Q: The target is Mu-like prophage protein gp36 from Thermodesulfobacteriota.

Target sequence: MAYCTIDDIRNQLDESKLIQLTDDEGTGTVNAARVERAIEDAGEEIDTHVGARYAVPLDPVPPMLRKAAVDIAVYNLYGRRENVPEMRVERYRNALRFLEQVSGGRLSLGRRDPEGNPPESDAPCMSGENPRRAFTRNTLTGF

Starting minibinder sequence: PSDKEITDEAMDLVGAIQPLSEEEKIERWKEFAREMKRRYSNRYVKIAFKDMLMVLQYLPGQEELIKLIEEKLKELEEADQ

Structure prediction before any mutation:
Amino acid sequence: MAYCTIDDIRNQLDESKLIQLTDDEGTGTVNAARVERAIEDAGEEIDTHVGARYAVPLDPVPPMLRKAAVDIAVYNLYGRRENVPEMRVERYRNALRFLEQVSGGRLSLGRRDPEGNPPESDAPCMSGENPRRAFTRNTLTGF
Amino acid sequence: PSDKEITDEAMDLVGAIQPLSEEEKIERWKEFAREMKRRYSNRYVKIAFKDMLMVLQYLPGQEELIKLIEEKLKELEEADQ
Repeated sequence: MAYCTIDDIRNQLDESKLIQLTDDEGTGTVNAARVERAIEDAGEEIDTHVGARYAVPLDPVPPMLRKAAVDIAVYNLYGRRENVPEMRVERYRNALRFLEQVSGGRLSLGRRDPEGNPPESDAPCMSGENPRRAFTRNTLTGF
Repeated sequence: PSDKEITDEAMDLVGAIQPLSEEEKIERWKEFAREMKRRYSNRYVKIAFKDMLMVLQYLPGQEELIKLIEEKLKELEEADQ
């Protein structure tokens, strides 16, 4: 379950950086298998988030998941080396926040969730709060 | 208000405008921006706009809206000098 391709990764990282992040053996080339593993791991993480509302794996791949998959996969590639640049950490965190909006129902992937629920979701206020206090979720007035 | 509550308001808008045309998204964001500025300090308005931009980058076809939000955010940052 890949939500992006190795070419998508190449659009984010130049060849020398990809070699630096993947070439543990010193061949002087990109280790494509390690890039594909990072992509697959990103897809598994995405499925963990969106699987709460959608039947995974998603086919066809929703376009909005491609950027999230790239950001997560690049973060995974840097994480192999321990020194993840702050910008890449921030992009990873943003990808996770985006996926939370999808799993929470505020954002739609362009298809209904498996339960047929409207996009309005339970708020992350998972404390078991009285529903009466959550009225802002039942109308468009919260926009 | 907490930063999370501001983020939630921004995310509710992003979700609500998702099916709309780009022209309608821009109009709804302008209404949202006006209401946010009426209710909250510039600090909170900037949080809302930054959080909108963070999510909008993942959505296809949002370039004009993103550019307008970025321009308004820059104006707010300059006003807080």

A: Every structure and outcome here is a computed prediction, with nothing measured in a lab.

Q: What does G15M, in the binder's first helix, do?

A: It is predicted to be severely deleterious. Binder Gly15 only grazes target Arg106 and Leu107, and with methionine there the complex cannot be modelled reliably. Glycine has no side chain, so it may let the helix lie close to this target loop. The starting design remains the baseline.

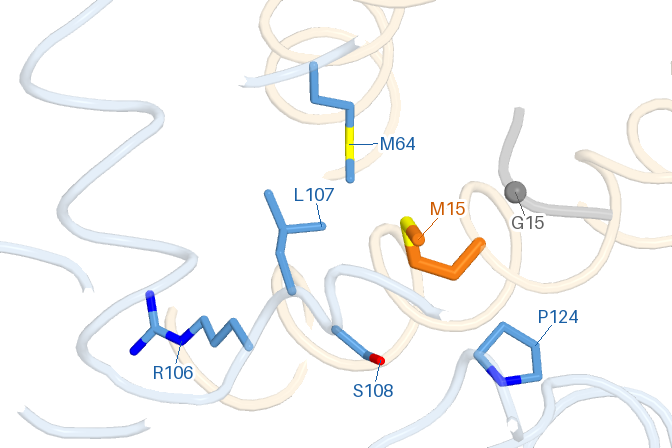
G15M is shown near target Arg106, Leu107 and Ser108, with the old side chain gray, the new one orange and target residues blue. Here and below, any dashes link polar atoms that lie close in one sampled model; only those that persist from model to model count as bonds in the text.

Q: How about M11Y, one turn earlier in that helix?

A: It outperforms the baseline in silico by a wide margin. Tyrosine rests against target Gln101 and Arg106, as methionine does, while the binder shifts and its Gln57 loses a hydrogen bond to target Lys67. A flat ring may support those long side chains better, though the contacts alone don't explain the gain. M11Y enters the baseline.

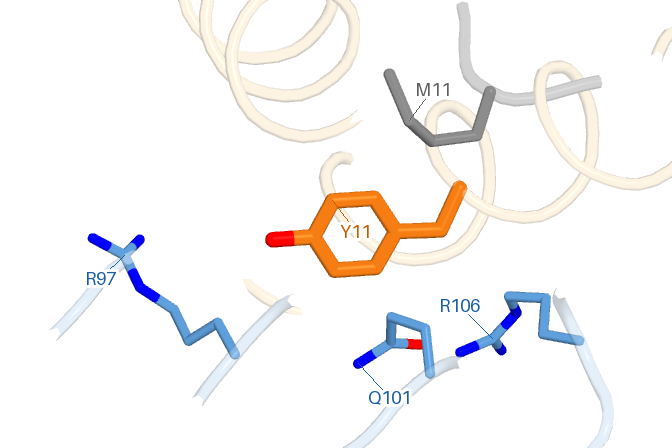
M11Y is shown with target Arg97, Gln101 and Arg106.

Q: What happens with Y11M, G15A and K72Q together?

A: The combination is predicted to be highly damaging, and no dependable pose emerges. It removes the ring that lies on target Gln101 and Arg106 and adds a methyl group beside the target's loop. Binder Lys72, in the fourth helix, has no lasting target contact, so the first-helix edits are the likelier causes.

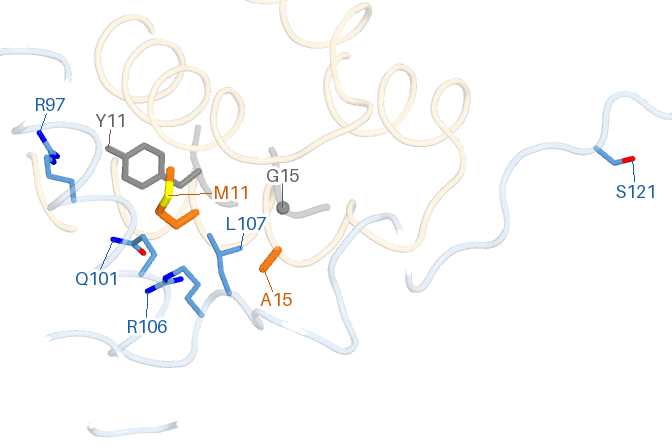
Y11M and G15A are shown with target Gln101, Arg106 and Leu107.

Q: And D8E, Y58R and P60W?

A: They underperform badly in silico, leaving the binder's placement uncertain. In the baseline, binder Asp8 forms a salt bridge with target Arg106, and the loop residue Pro60 brushes target Pro63 and Met64. Binder Tyr58, in the third helix, nestles among target Lys67, Ala68, Asn94, Ala95 and Phe98, hydrogen bonding to Asp71 and the Ala95 backbone. Arginine probably fits that pocket poorly, but the edits aren't separated.

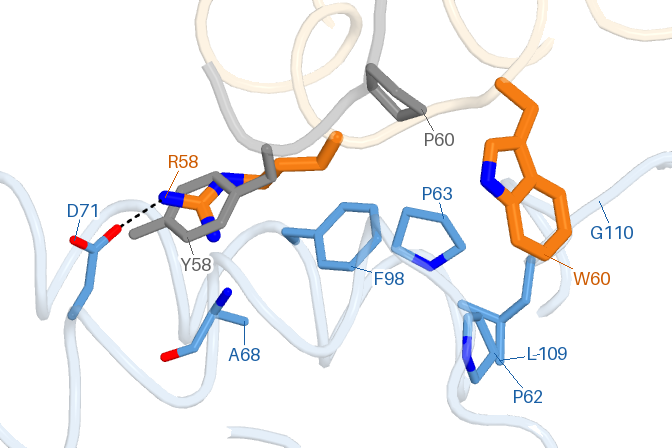
Y58R and P60W are shown with target Pro63, Ala68, Asp71 and Phe98.

Q: What comes of Q18R, R28K and Y58W?

A: This variant is predicted to be strongly deleterious and yields no trustworthy complex. Binder Gln18, in the first helix, hydrogen bonds to the backbone of target Ser108, while Arg28, in the second, makes no consistent contact. Tryptophan is bulkier than Tyr58 and lacks the hydroxyl suited to target Asp71, so it is a plausible cause, as is disturbing Gln18.

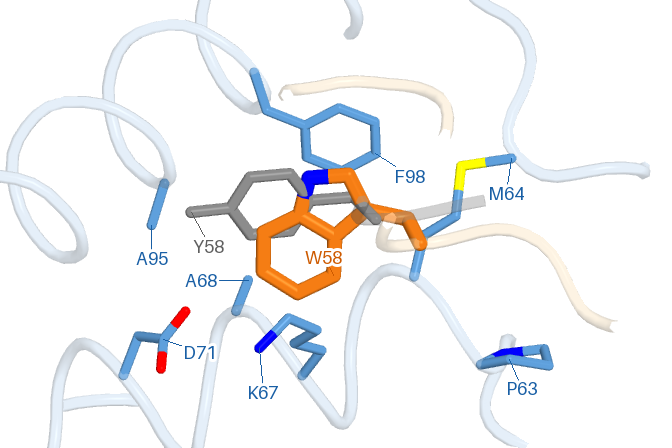
Y58W is shown with target Lys67, Asp71, Ala95 and Phe98.

Q: What about G15M with R28V and Q57L?

A: A heavily damaging effect is predicted, with no reliable pose. Binder Gln57, in the third helix, leans on target Lys67 in the baseline, and Arg28 has no regular partner. G15M has a similar effect alone, so this says little about the other two edits.

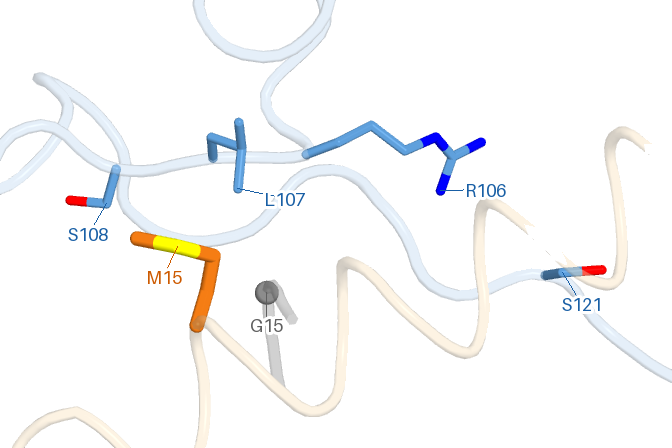
G15M is shown with target Arg106, Leu107, Ser108 and Ser121.

Q: How do F32Y, D51T and Y58Q fare?

A: They underperform the baseline greatly in silico, and the model cannot settle on a complex. Binder Phe32, in the second helix, lies against target Phe143, and Asp51, in the third, skims target Arg97. Glutamine at 58 can hydrogen bond but has no ring to fill the pocket beside target Phe98, which may account for much of the loss.

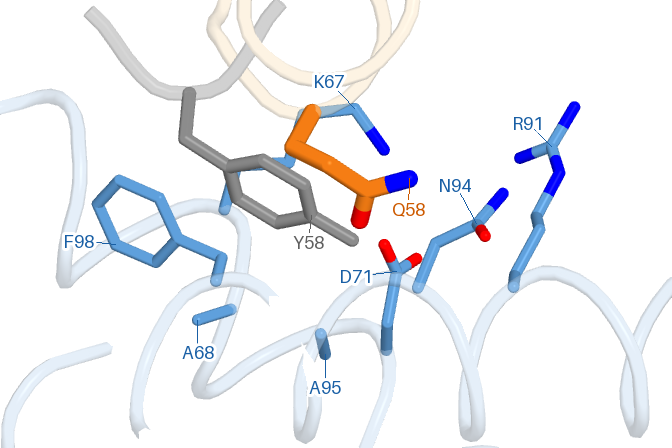
Y58Q is shown with target Asp71, Asn94, Ala95 and Phe98.

Q: What do T7D and D51S do?

A: The pair is predicted to be beneficial. Binder position 7, in the first helix, has no persistent target contact before or after, and serine at 51 gives up aspartate's faint touch on target Arg97. The pose moves, and binder Gln57 regains its hydrogen bond to target Lys67. The benefit may be indirect and can't be assigned to either edit. Both join the baseline.

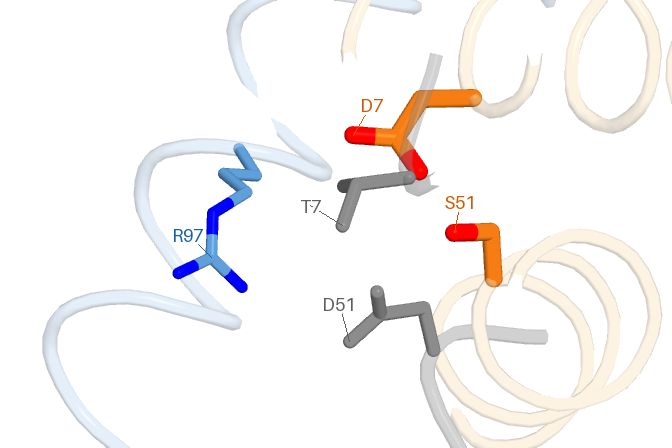
D51S and T7D are shown with target Arg97.

Q: And Y44H, M54A and Q62T?

A: Together they are predicted to be advantageous. Binder positions 44, in the third helix, and 62, in the loop after it, stay clear of the target. Met54 lies across target Asn94 and Arg97, whereas alanine meets only Asn94. The binder resettles, and its Val55 moves from target Leu107 onto Arg97 and Phe98. A smaller residue at 54 may allow this seating, though it isn't tested alone. All three edits are carried forward.

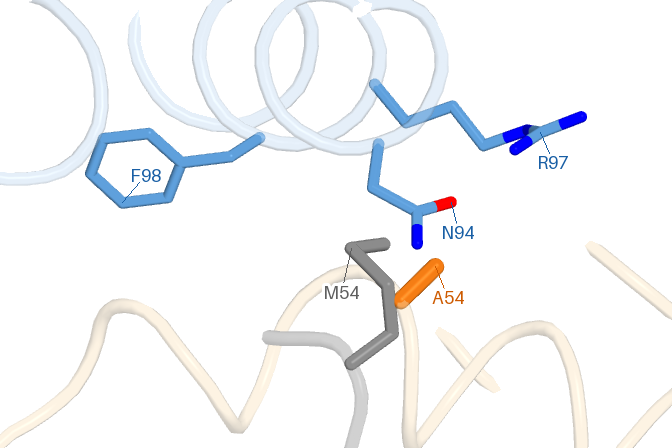
M54A is shown with target Asn94, Arg97 and Phe98.

Q: What is the effect of Y11M, G15A and R43K?

A: It is predicted to be sharply deleterious. Binder Met11 still touches target Gln101 and Arg106, and position 43, in the third helix, engages nothing either way. Ala15 now presses on target Arg106, which glycine hardly reaches. Even a methyl group may be too much there, but the loss of the tyrosine clouds that reading.

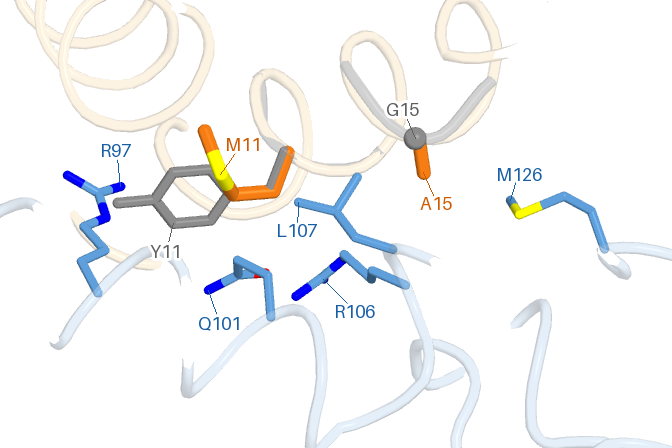
Y11M and G15A are shown with target Gln101, Arg106 and Leu107, the old binder laid onto the new pose.

Q: How does Q18Y compare on its own?

A: It underperforms in silico. Tyrosine keeps glutamine's contact with target Leu107 and a hydrogen bond to the Ser108 backbone, and adds packing against Met64 and Ser108. Binder Pro60 meanwhile loses its hold on target Met64. The ring may compete with the binder's own loop for that surface, so added contact need not help.

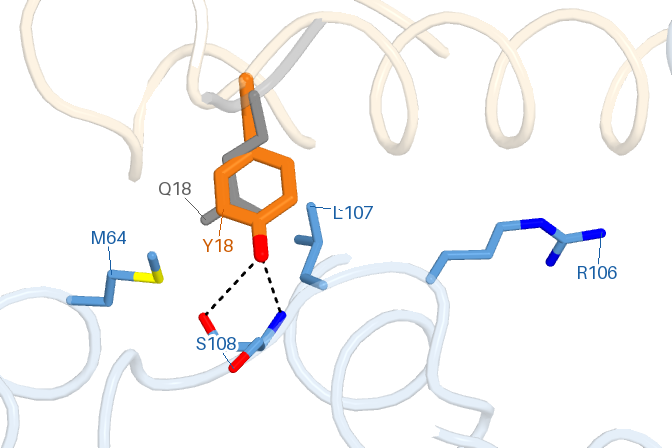
Q18Y is shown with target Met64, Leu107 and Ser108, the old binder laid onto the new pose.

Q: What about Q18N, Q57M and Y58F?

A: The set is predicted to be damaging. The shorter Asn18 still touches target Leu107 but no longer bonds to the Ser108 backbone, while Met57 keeps the contact with target Lys67. Phe58 occupies the same pocket as tyrosine but loses the hydrogen bonds to target Asp71 and the backbones of Arg91 and Ala95. The pose shifts, and the missing polar links are a likely cause.

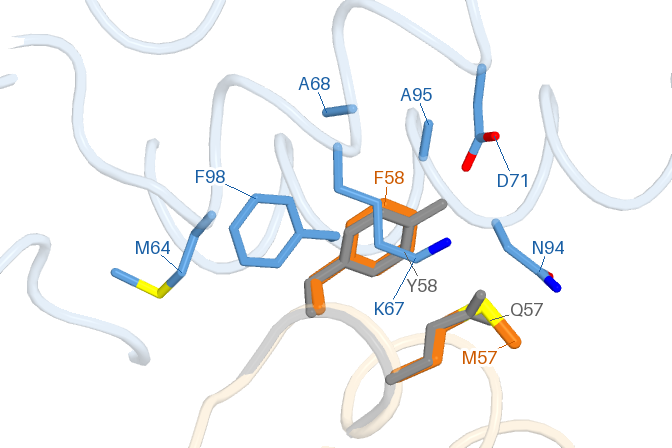
Y58F and Q57M are shown with target Lys67, Asp71 and Phe98, the old binder laid onto the new pose.

Q: And V14A with A54T?

A: This pair underperforms the baseline in silico. Binder position 14, in the first helix, only grazes target Leu107 with either side chain. Thr54 gains a hydrogen bond to target Asn94 and reaches Arg97, but the binder slides, its Val55 leaving Arg97 and its Tyr11 leaving target Arg106. Added bulk at 54 may undo the seating that alanine allows.

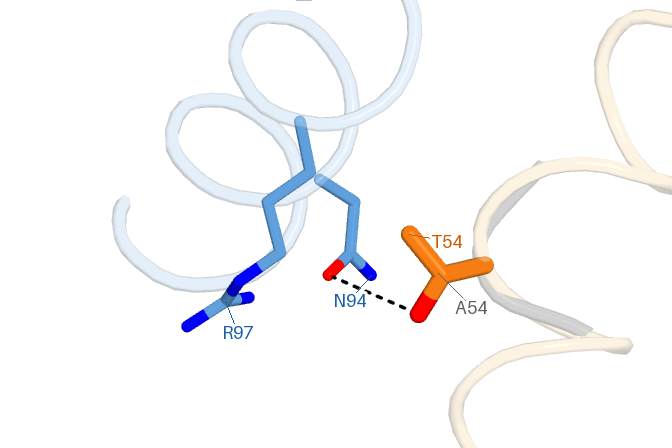
A54T is shown with target Asn94 and Arg97, the old binder laid onto the new pose.

Q: What happens with A54L and L59Y?

A: A deleterious effect is predicted. Leu54 extends to target Arg97, and binder Val55 again loses that contact. In the binder's loop, Leu59 sits on target Met64 and Leu107; tyrosine trades Leu107 for Phe98 and hydrogen bonds to the Ser108 backbone. Binder Gln18 loses its own bond to that backbone as the pose moves, so these larger residues seem to displace useful contacts.

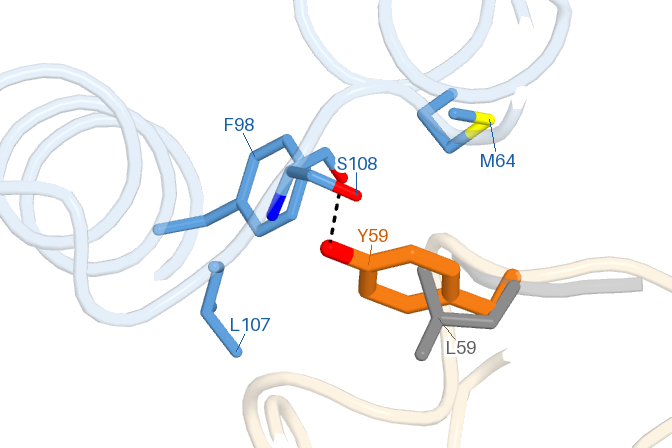
L59Y is shown with target Met64, Phe98, Leu107 and Ser108, the old binder laid onto the new pose.

Q: What does V55Y do in the third helix?

A: It is predicted to be extremely damaging. Binder Val55 tucks against target Arg97 and Phe98, and with tyrosine no credible pose is found. The space probably suits a compact hydrophobic group and cannot take a ring.

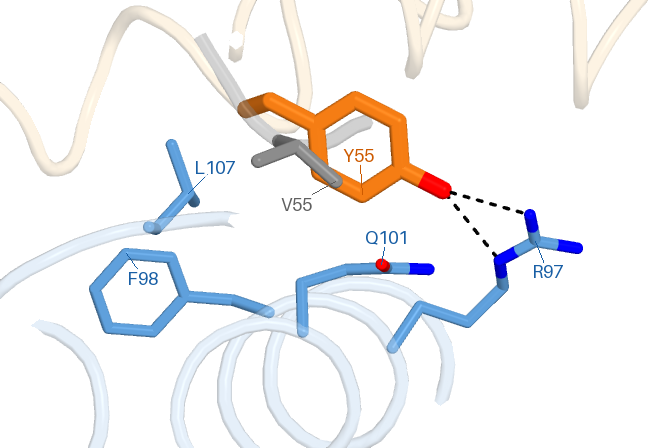
V55Y is shown with target Arg97, Phe98, Gln101 and Leu107.

Q: And Y58W by itself?

A: It underperforms by a large margin in silico. Tryptophan stays in the pocket and hydrogen bonds to the backbone of target Asn94, but the bonds to Asp71 and the Arg91 and Ala95 backbones disappear and the binder shifts. An aromatic ring is evidently not enough; the pocket appears to match tyrosine's size and hydroxyl.

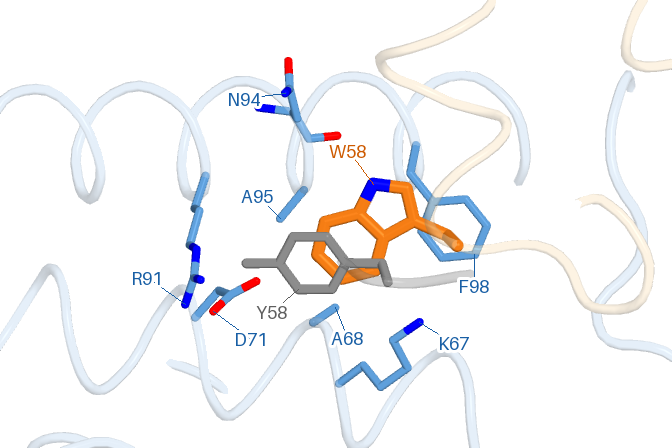
Y58W is shown with target Asp71, Arg91, Asn94, Ala95 and Phe98.

Q: How about D8L and Q57Y?

A: They are predicted to be neutral. Leu8 gives up the salt bridge to target Arg106, and binder Tyr11 also slips off that arginine. Tyr57 stays against target Lys67, bonds to it through its own backbone and adds a hydrogen bond to target Arg91. Gains and losses may cancel, or neither position may matter much. The baseline is unchanged.

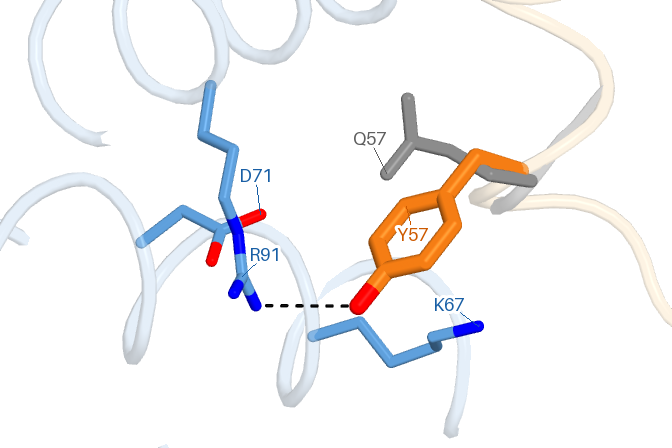
Q57Y is shown with target Lys67, Asp71 and Arg91, the old binder laid onto the new pose.

Q: What about D7M and Y11M?

A: The pair is predicted to be tolerated, with no real change, and is not adopted. Binder position 7 stays off the target, and Met11 covers target Gln101 and Arg106 as tyrosine does. Unless D7M compensates, the ring matters less in this baseline than in the starting design. That points toward G15A in the variants that combine it with Y11M.

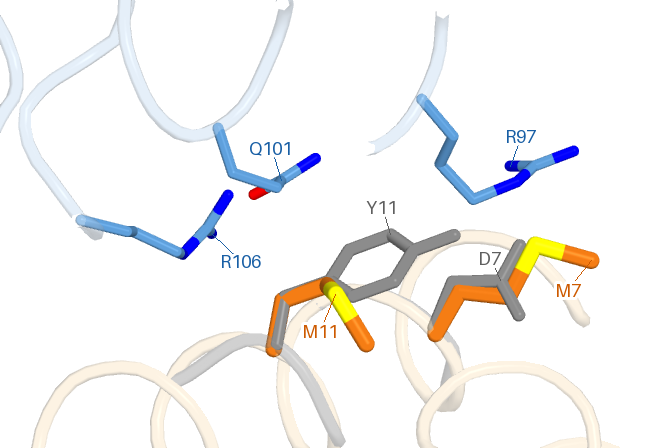
Y11M and D7M are shown with target Gln101 and Arg106, the old binder laid onto the new pose.

Q: And G15I, A54T and Y58V?

A: They are predicted to be profoundly deleterious, with no convincing complex. Isoleucine puts a branched group where glycine skirts target Arg106 and Leu107, threonine adds bulk by target Asn94, and valine removes the ring and hydroxyl that face target Phe98 and Asp71. Any of these could contribute.

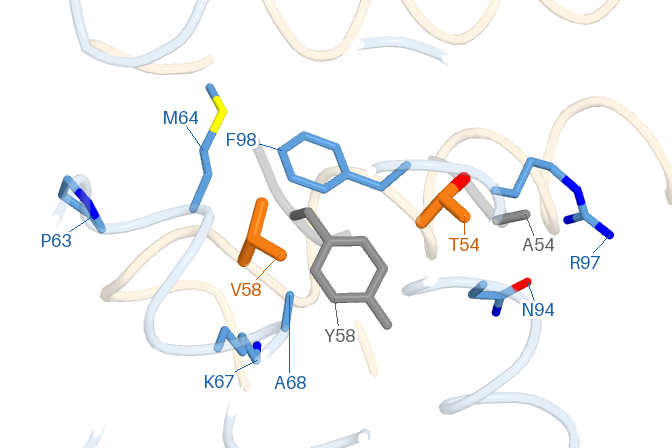
Y58V and A54T are shown with target Lys67, Asn94, Arg97 and Phe98.

Q: Which design comes out best overall?

A: The baseline carrying T7D, M11Y, Y44H, D51S, M54A and Q62T. It far outperforms the starting design in silico, and its interface is predicted with confidence.

Final sequence: PSDKEIDDEAYDLVGAIQPLSEEEKIERWKEFAREMKRRYSNRHVKIAFKSMLAVLQYLPGTEELIKLIEEKLKELEEADQ

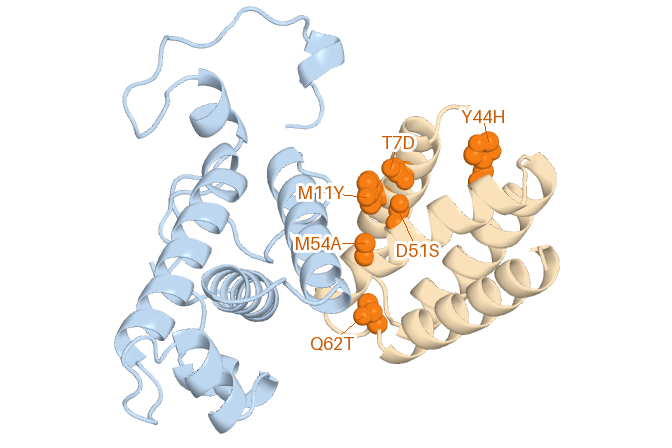
The whole final complex is shown with the target pale blue, the binder pale orange and side chains that differ from the start as orange spheres.

Q: What does this target want from a binder?

A: The predictions favor tyrosine at binder position 58, with its ring among target Lys67, Ala68, Asn94, Ala95 and Phe98 and a hydrogen bond to Asp71. Every variant replacing it fares worse. Nearby, they favor compact side chains: alanine at 54 against target Asn94, and valine at 55 against Arg97 and Phe98. Binder Leu59 and Pro60 cover target Met64, while position 57, on target Lys67, seems more permissive.

Along the first helix, they favor glycine at 15 beside the target's loop and glutamine at 18, bonding to the Ser108 backbone. Tyrosine at 11 suits target Gln101 and Arg106, although methionine can serve in the final setting. Binder Asp8 and Asp12 form salt bridges with that arginine, though the one from Asp8 may be dispensable.

The predictions argue against any side chain at 15, a ring at 18 or 55 and, less certainly, bulk at 54 or 59. Here a larger residue often gains contacts of its own while dislodging those of its neighbors.